# Nanobody substitutions against a Streptomyces biotin carboxyl carrier protein

The target is the biotin carboxyl carrier protein of Streptomyces acetyl-CoA carboxylase.

Target sequence: MVHRLTERAEVMSVSRELQVVASPVVGTFHAAPPQPNASPFVAVGQSVREGDTLCIVEAQGLMNEIPAERAGVIAERLVDHGAPVEYGQPLFTIK

Starting nanobody, numbered sequentially along the chain: EVQLVESGGGLVQPGGSLTLSCAASGFTFRIYVMAWYRQAPGKKRELVAGIARAGYTRYMDSVKGRFTISRDNAKNSVYLQMNSLRAEDTAVYYCAAHTWRGGYRQYWGQGTLVTVSS

This is the structural model for those sequences.
Amino acid sequence: MVHRLTERAEVMSVSRELQVVASPVVGTFHAAPPQPNASPFVAVGQSVREGDTLCIVEAQGLMNEIPAERAGVIAERLVDHGAPVEYGQPLFTIK
Amino acid sequence: EVQLVESGGGLVQPGGSLTLSCAASGFTFRIYVMAWYRQAPGKKRELVAGIARAGYTRYMDSVKGRFTISRDNAKNSVYLQMNSLRAEDTAVYYCAAHTWRGGYRQYWGQGTLVTVSS
Repeated sequence: MVHRLTERAEVMSVSRELQVVASPVVGTFHAAPPQPNASPFVAVGQSVREGDTLCIVEAQGLMNEIPAERAGVIAERLVDHGAPVEYGQPLFTIK
Repeated sequence: EVQLVESGGGLVQPGGSLTLSCAASGFTFRIYVMAWYRQAPGKKRELVAGIARAGYTRYMDSVKGRFTISRDNAKNSVYLQMNSLRAEDTAVYYCAAHTWRGGYRQYWGQGTLVTVSS
């Protein structure tokens, strides 16, 4: 019975040491505050603490800050500013 | 029990001002996106203004420069300062709270009537 699950282990190992930050809602990804010429909230390689804002996902006109759930270092940003995102779509990885 | 209680509505002349207040209880206010919506008779409810957890604001085009949304996390309250009121602003105004943390949740107040008339 156990044999059929082992073949999926390599798919699950992508985030073994990484935390994946996923969108909680269908919307539009914003890497920066909604101000002209604003710098992104975070950059790859930046240290973040629990609660630090990583991005905004805008849904139905409302801006939802997406915070880091734990401290770490931004490994990747997986979505371009202004791009649409789906529920559960990975946005960042944190190591 | 979750409650959102609006106050401050009333009758006002065009060009006048009102401040709406919304007192929240029964949930962790600081982690919710707060918003004001309005609904005029025979029309769909529309988002007037929203304020994110950290204070980023968004306004519908017709109220920009006239309305200001603010929040006071210590008092679990959100406000809508409405200036230069017009007849088109007549509606029932609703306070709403939104969160996507732990799944989408939304709470509504019962509304407060604003009438702008000569």

All structures and binding effects here are computed, and none has been tested experimentally.

## 1. R101L

Predicted binding is improved by R101L in CDR3. The arginine only grazes target E69, and the leucine has no stable partner in this model. Elsewhere, binder R53 gains a salt bridge to target E65, and binder Y56 reaches target M63. The benefit may therefore be indirect, through how the nanobody settles onto the surface. L101 is carried forward.

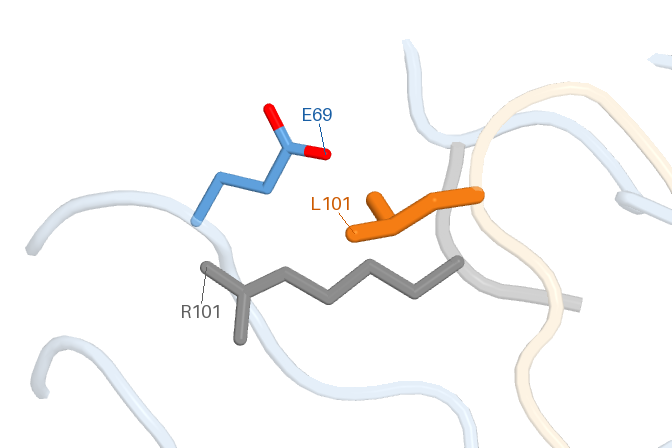
R101L beside target E69, with the old side chain in gray, the new one in orange and the target in blue. These views use one predicted model apiece and draw its polar contacts as dashes; the text follows the consensus of the predictions, so the two can differ.

## 2. R58K

With R58K in CDR2, the nanobody is expected to be a much weaker binder. R58 forms a salt bridge with target E58 and lies against target M63, whereas the lysine mutant cannot be placed reliably on the target. Lysine keeps the positive charge, so the site probably also needs arginine's reach or its flat guanidinium group, which can donate several hydrogen bonds. R58 stays.

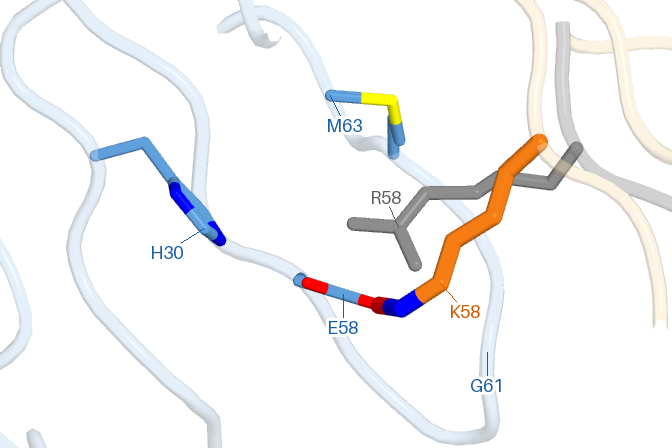
R58K with target H30, E58, G61 and M63.

## 3. Y56R

Y56R, also in CDR2, sharply reduces predicted binding. The tyrosine rests against target P33, P34, F41, I56, M63 and E65, and no dependable complex emerges with arginine. A largely nonpolar patch with prolines and a phenylalanine suits an aromatic ring, and a flexible, charged side chain likely covers it poorly. The substitution is dropped.

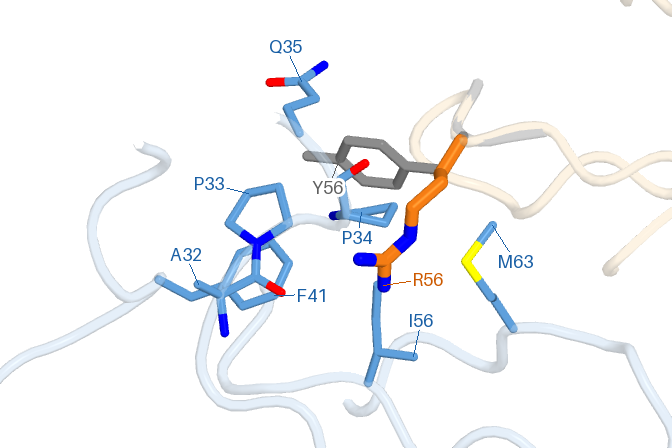
Y56R overlaid on the earlier design's pose, near target P33, P34, F41, I56 and M63.

## 4. A52S

The CDR2 substitution A52S greatly improves predicted binding. Serine preserves alanine's contact with target M63 and adds a hydrogen bond to target E65, although binder Y56 loses its own contact with that glutamate. The likely advantage is a hydroxyl that serves the nearby acidic residue while taking up little extra room. This becomes the best design so far.

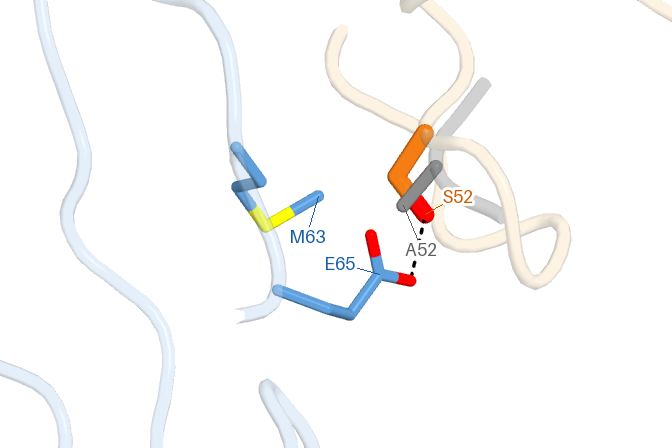
A52S with target M63 and E65.

## 5. R53S

R53S is expected to make a weaker binder. At this CDR2 position, both residues hydrogen-bond to target E65 through their backbone, and serine even adds another hydrogen bond to it. The contacts thus do not explain the loss, though removing a positive charge near a glutamate may contribute. R53 is retained.

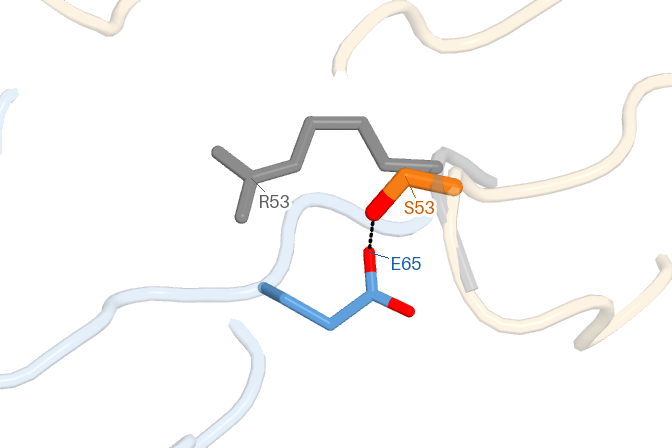
R53S beside target E65.

## 6. Y104F

Predicted binding is essentially unchanged by Y104F in CDR3. Neither ring makes a lasting contact with the target, so the hydroxyl seems to matter little. The best design so far keeps Y104.

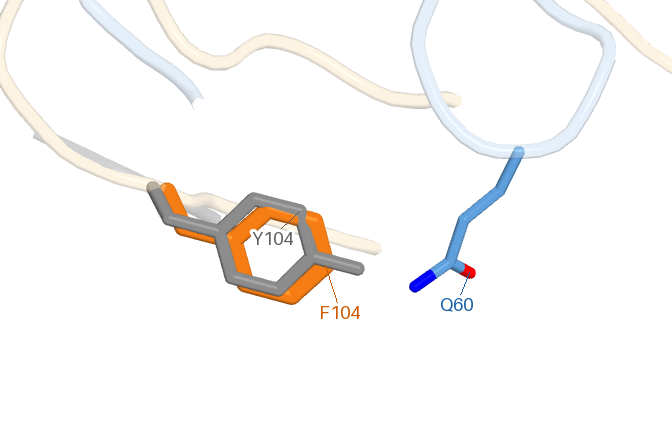
Y104F with target Q60.

## 7. A35V

A35V in CDR1 causes a large drop in predicted binding. Alanine just brushes target L62, while valine presses against it. Binder Y56 regains contact with target E65, but the binder's framework residue L47 loses target G61. The branched side chain may be too large for this space and shift the surrounding interface, so closer contact need not mean a better fit. A35 stays.

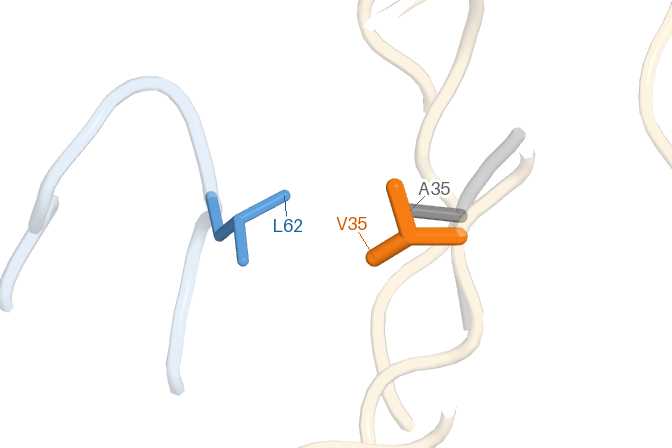
A35V beside target L62.

## 8. R58F+W100T

Combining R58F in CDR2 with W100T in CDR3 greatly reduces predicted binding. The bound arrangement becomes uncertain. Phenylalanine cannot replace the salt bridge to target E58, and threonine offers much less surface than the tryptophan that covers target P24, V25, L62 and N64. Either loss could be responsible, and neither substitution is kept.

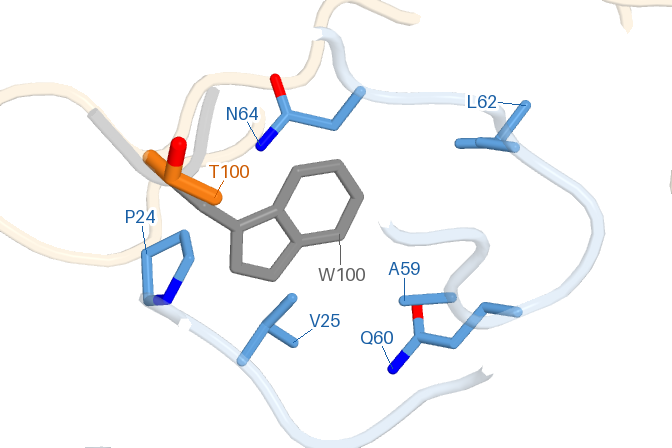
W100T overlaid on the earlier design's pose, near target P24, V25, L62 and N64.

## 9. A35I+G55T

The A35I+G55T mutant is expected to be a far weaker binder. Binder A35 lightly contacts target L62, and binder G55 in CDR2 skims target E65, but the mutant has no trustworthy placement. Crowding by isoleucine would agree with the A35V result, while threonine might strain a turn that relies on glycine's flexibility. The two effects cannot be separated, and both substitutions are discarded.

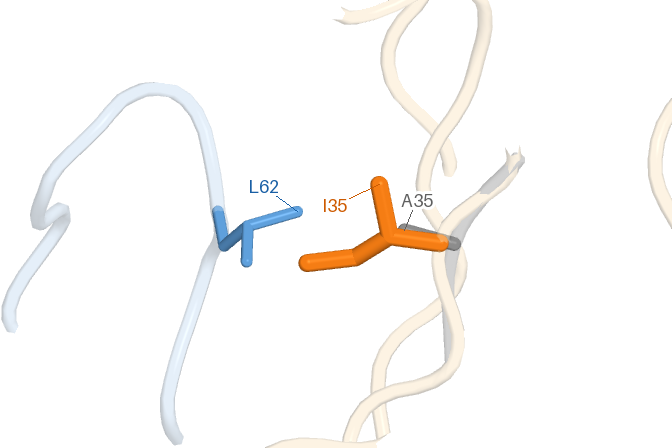
A35I overlaid on the earlier design's pose, beside target L62.

## 10. S52A+Q106E

Predicted binding is reduced with S52A+Q106E. Alanine still meets target M63 but gives up the hydrogen bond to target E65. Position 106 in CDR3 has no persistent target contact as either residue. Given mutant 4, the missing hydroxyl is the likely cause, although the added negative charge could have its own effect. S52 and Q106 remain.

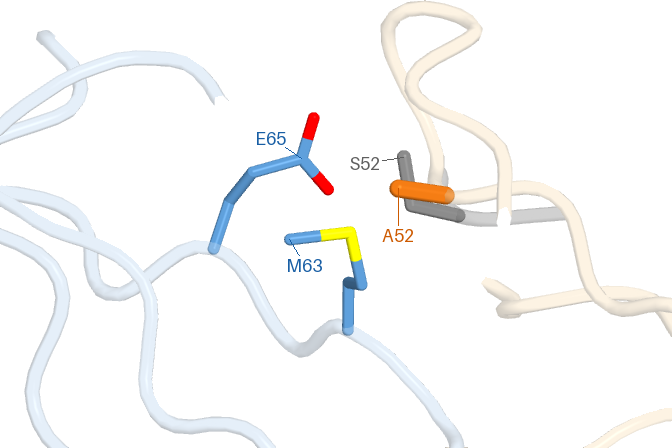
S52A with target M63 and E65.

## 11. R58Y

R58Y strongly reduces predicted binding. Arginine's contacts with target E58 and M63 give way to a complex that cannot be modeled with confidence. Tyrosine offers a flat surface and a hydrogen bond donor, but no charge. Taken with R58K, this suggests that the site needs arginine's charge and shape together, and R58 is kept.

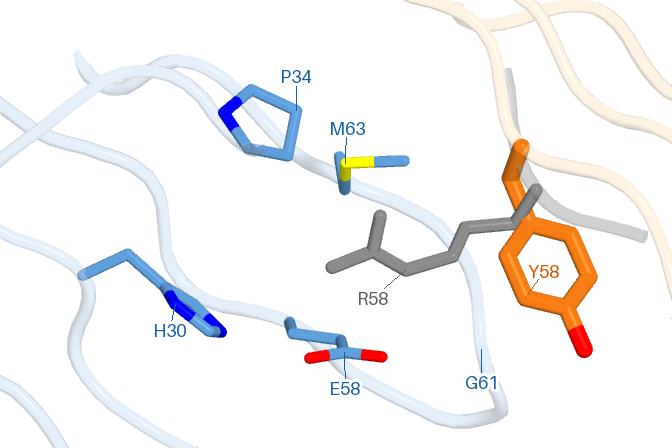
R58Y with target H30, P34, E58, G61 and M63.

## 12. H98K+W100Y

The CDR3 pair H98K+W100Y is expected to give a stronger binder. Lysine lies against target L62 as histidine does, presumably using the hydrocarbon part of its side chain. Tyrosine preserves tryptophan's contacts with target P24, V25 and N64 but no longer reaches L62. No new contact accounts for the gain, and this mutant alone cannot assign it to either substitution. Both are carried forward.

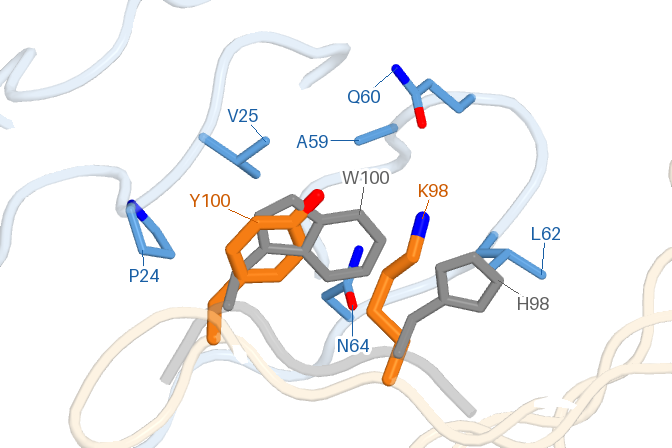
H98K+W100Y with target P24, V25, L62 and N64.

## 13. I31D+A54L

I31D+A54L improves predicted binding. Position 31 in CDR1 makes no consistent target contact before or after. In CDR2, L54 keeps the backbone hydrogen bond to target E65 and now also rests against that residue. Glutamate has a nonpolar stem that leucine can cover, which makes this a plausible source of the gain, though I31D may contribute. Both join the best design so far.

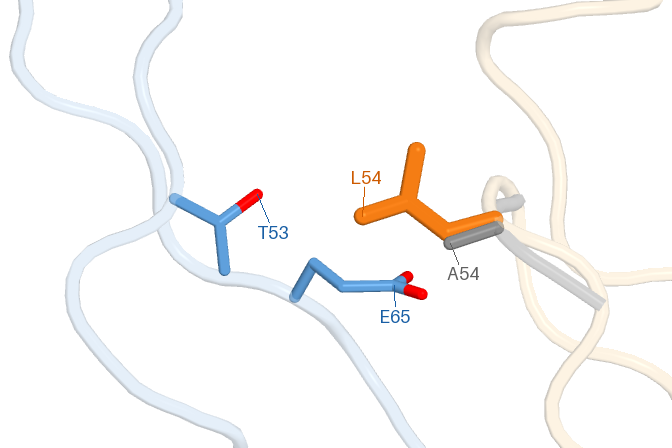
A54L with target T53 and E65.

## 14. G50Y+Y100F

Predicted binding falls steeply with G50Y+Y100F. Beforehand, G50 in CDR2 sits just within reach of target L62, and binder Y100 covers target P24, V25 and N64. Afterward, no reliable binding mode is found. A tyrosine in place of glycine could well crowd L62, but the loss of the hydroxyl at binder position 100 cannot be ruled out as a cause. The pair is dropped.

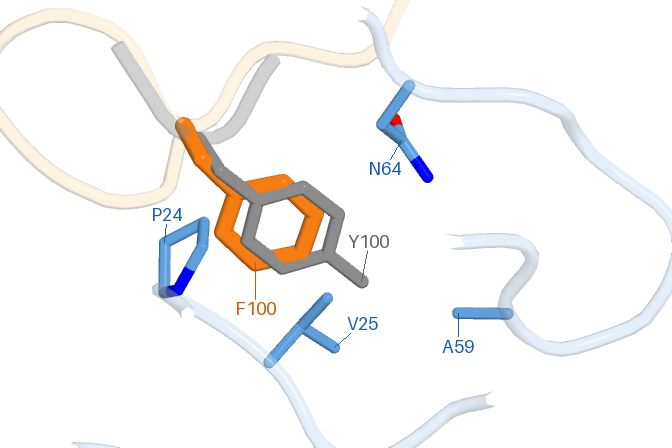
Y100F overlaid on the earlier design's pose, near target P24, V25, A59 and N64.

## 15. Y100W

Restoring tryptophan with Y100W leaves predicted binding about the same. The larger ring adds contacts with target A59 and L62, and binder R53 gains packing and a salt bridge with target E65, while binder K98 loses touch with L62. Either aromatic residue appears to serve, which hints that H98K matters in mutant 12, although the background now differs. Y100 stays.

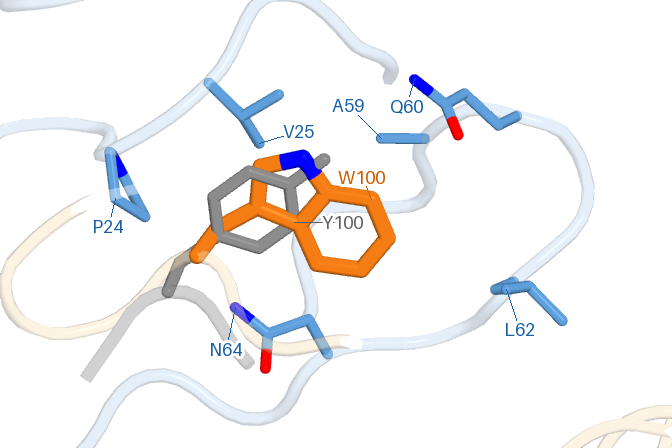
Y100W with target P24, V25, A59, L62 and N64.

## 16. L54I+Y100W

With L54I+Y100W, the nanobody is expected to be a weaker binder. Isoleucine keeps leucine's backbone hydrogen bond and packing with target E65. The other changes resemble mutant 15, with W100 also reaching target Q60 and binder R53 adding a hydrogen bond to the E65 backbone. Since Y100W alone is neutral, L54I is the likely cause, at least in this combination. Branching next to the backbone may suit the loop less well, but the contacts do not show why. Neither substitution is kept.

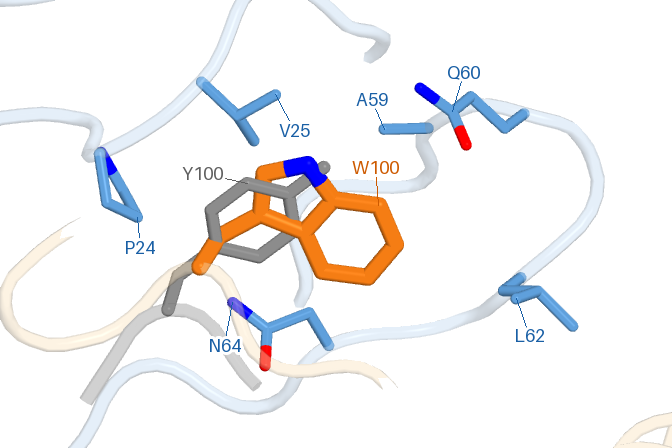
Y100W with target P24, V25, A59, Q60, L62 and N64.

## The overall best design and what the target favors

The best design is mutant 13, carrying I31D+A52S+A54L+H98K+W100Y+R101L. Its interface is modeled with confidence, and its predicted binding is greatly improved over the starting nanobody.

Final sequence: EVQLVESGGGLVQPGGSLTLSCAASGFTFRDYVMAWYRQAPGKKRELVAGISRLGYTRYMDSVKGRFTISRDNAKNSVYLQMNSLRAEDTAVYYCAAKTYLGGYRQYWGQGTLVTVSS

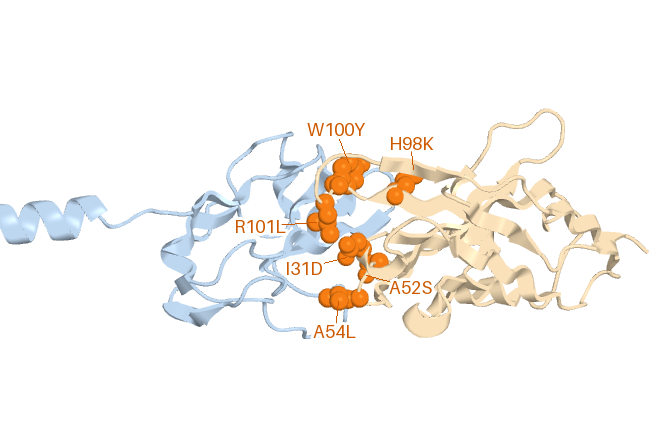
The final complex, with the target in pale blue, the binder in pale orange and side chains that differ from the start as orange spheres.

The predictions favor a CDR2 that engages two target glutamates. E58 pairs with binder R58, for which neither lysine nor tyrosine can stand in. E65 takes hydrogen bonds from the small hydroxyl of binder S52 and the backbones of positions 53 and 54, where arginine and leucine are preferred. Aromatic Y56 covers the nonpolar patch of target P33, P34, F41 and I56, and arginine there fares poorly.

In CDR3, the models favor tyrosine or tryptophan at position 100 over target P24, V25 and N64. Leucine is preferred to arginine at 101, where it meets target P67 in the final complex.

Target L62 sits among binder V33, A35, L47 and K98, apparently with little room to spare. The predictions favor keeping position 35 small and, less certainly, keeping the glycines at 50 and 55, which are changed only in double mutants. They argue against adding bulk around L62, or choosing a substitution merely because it adds contacts.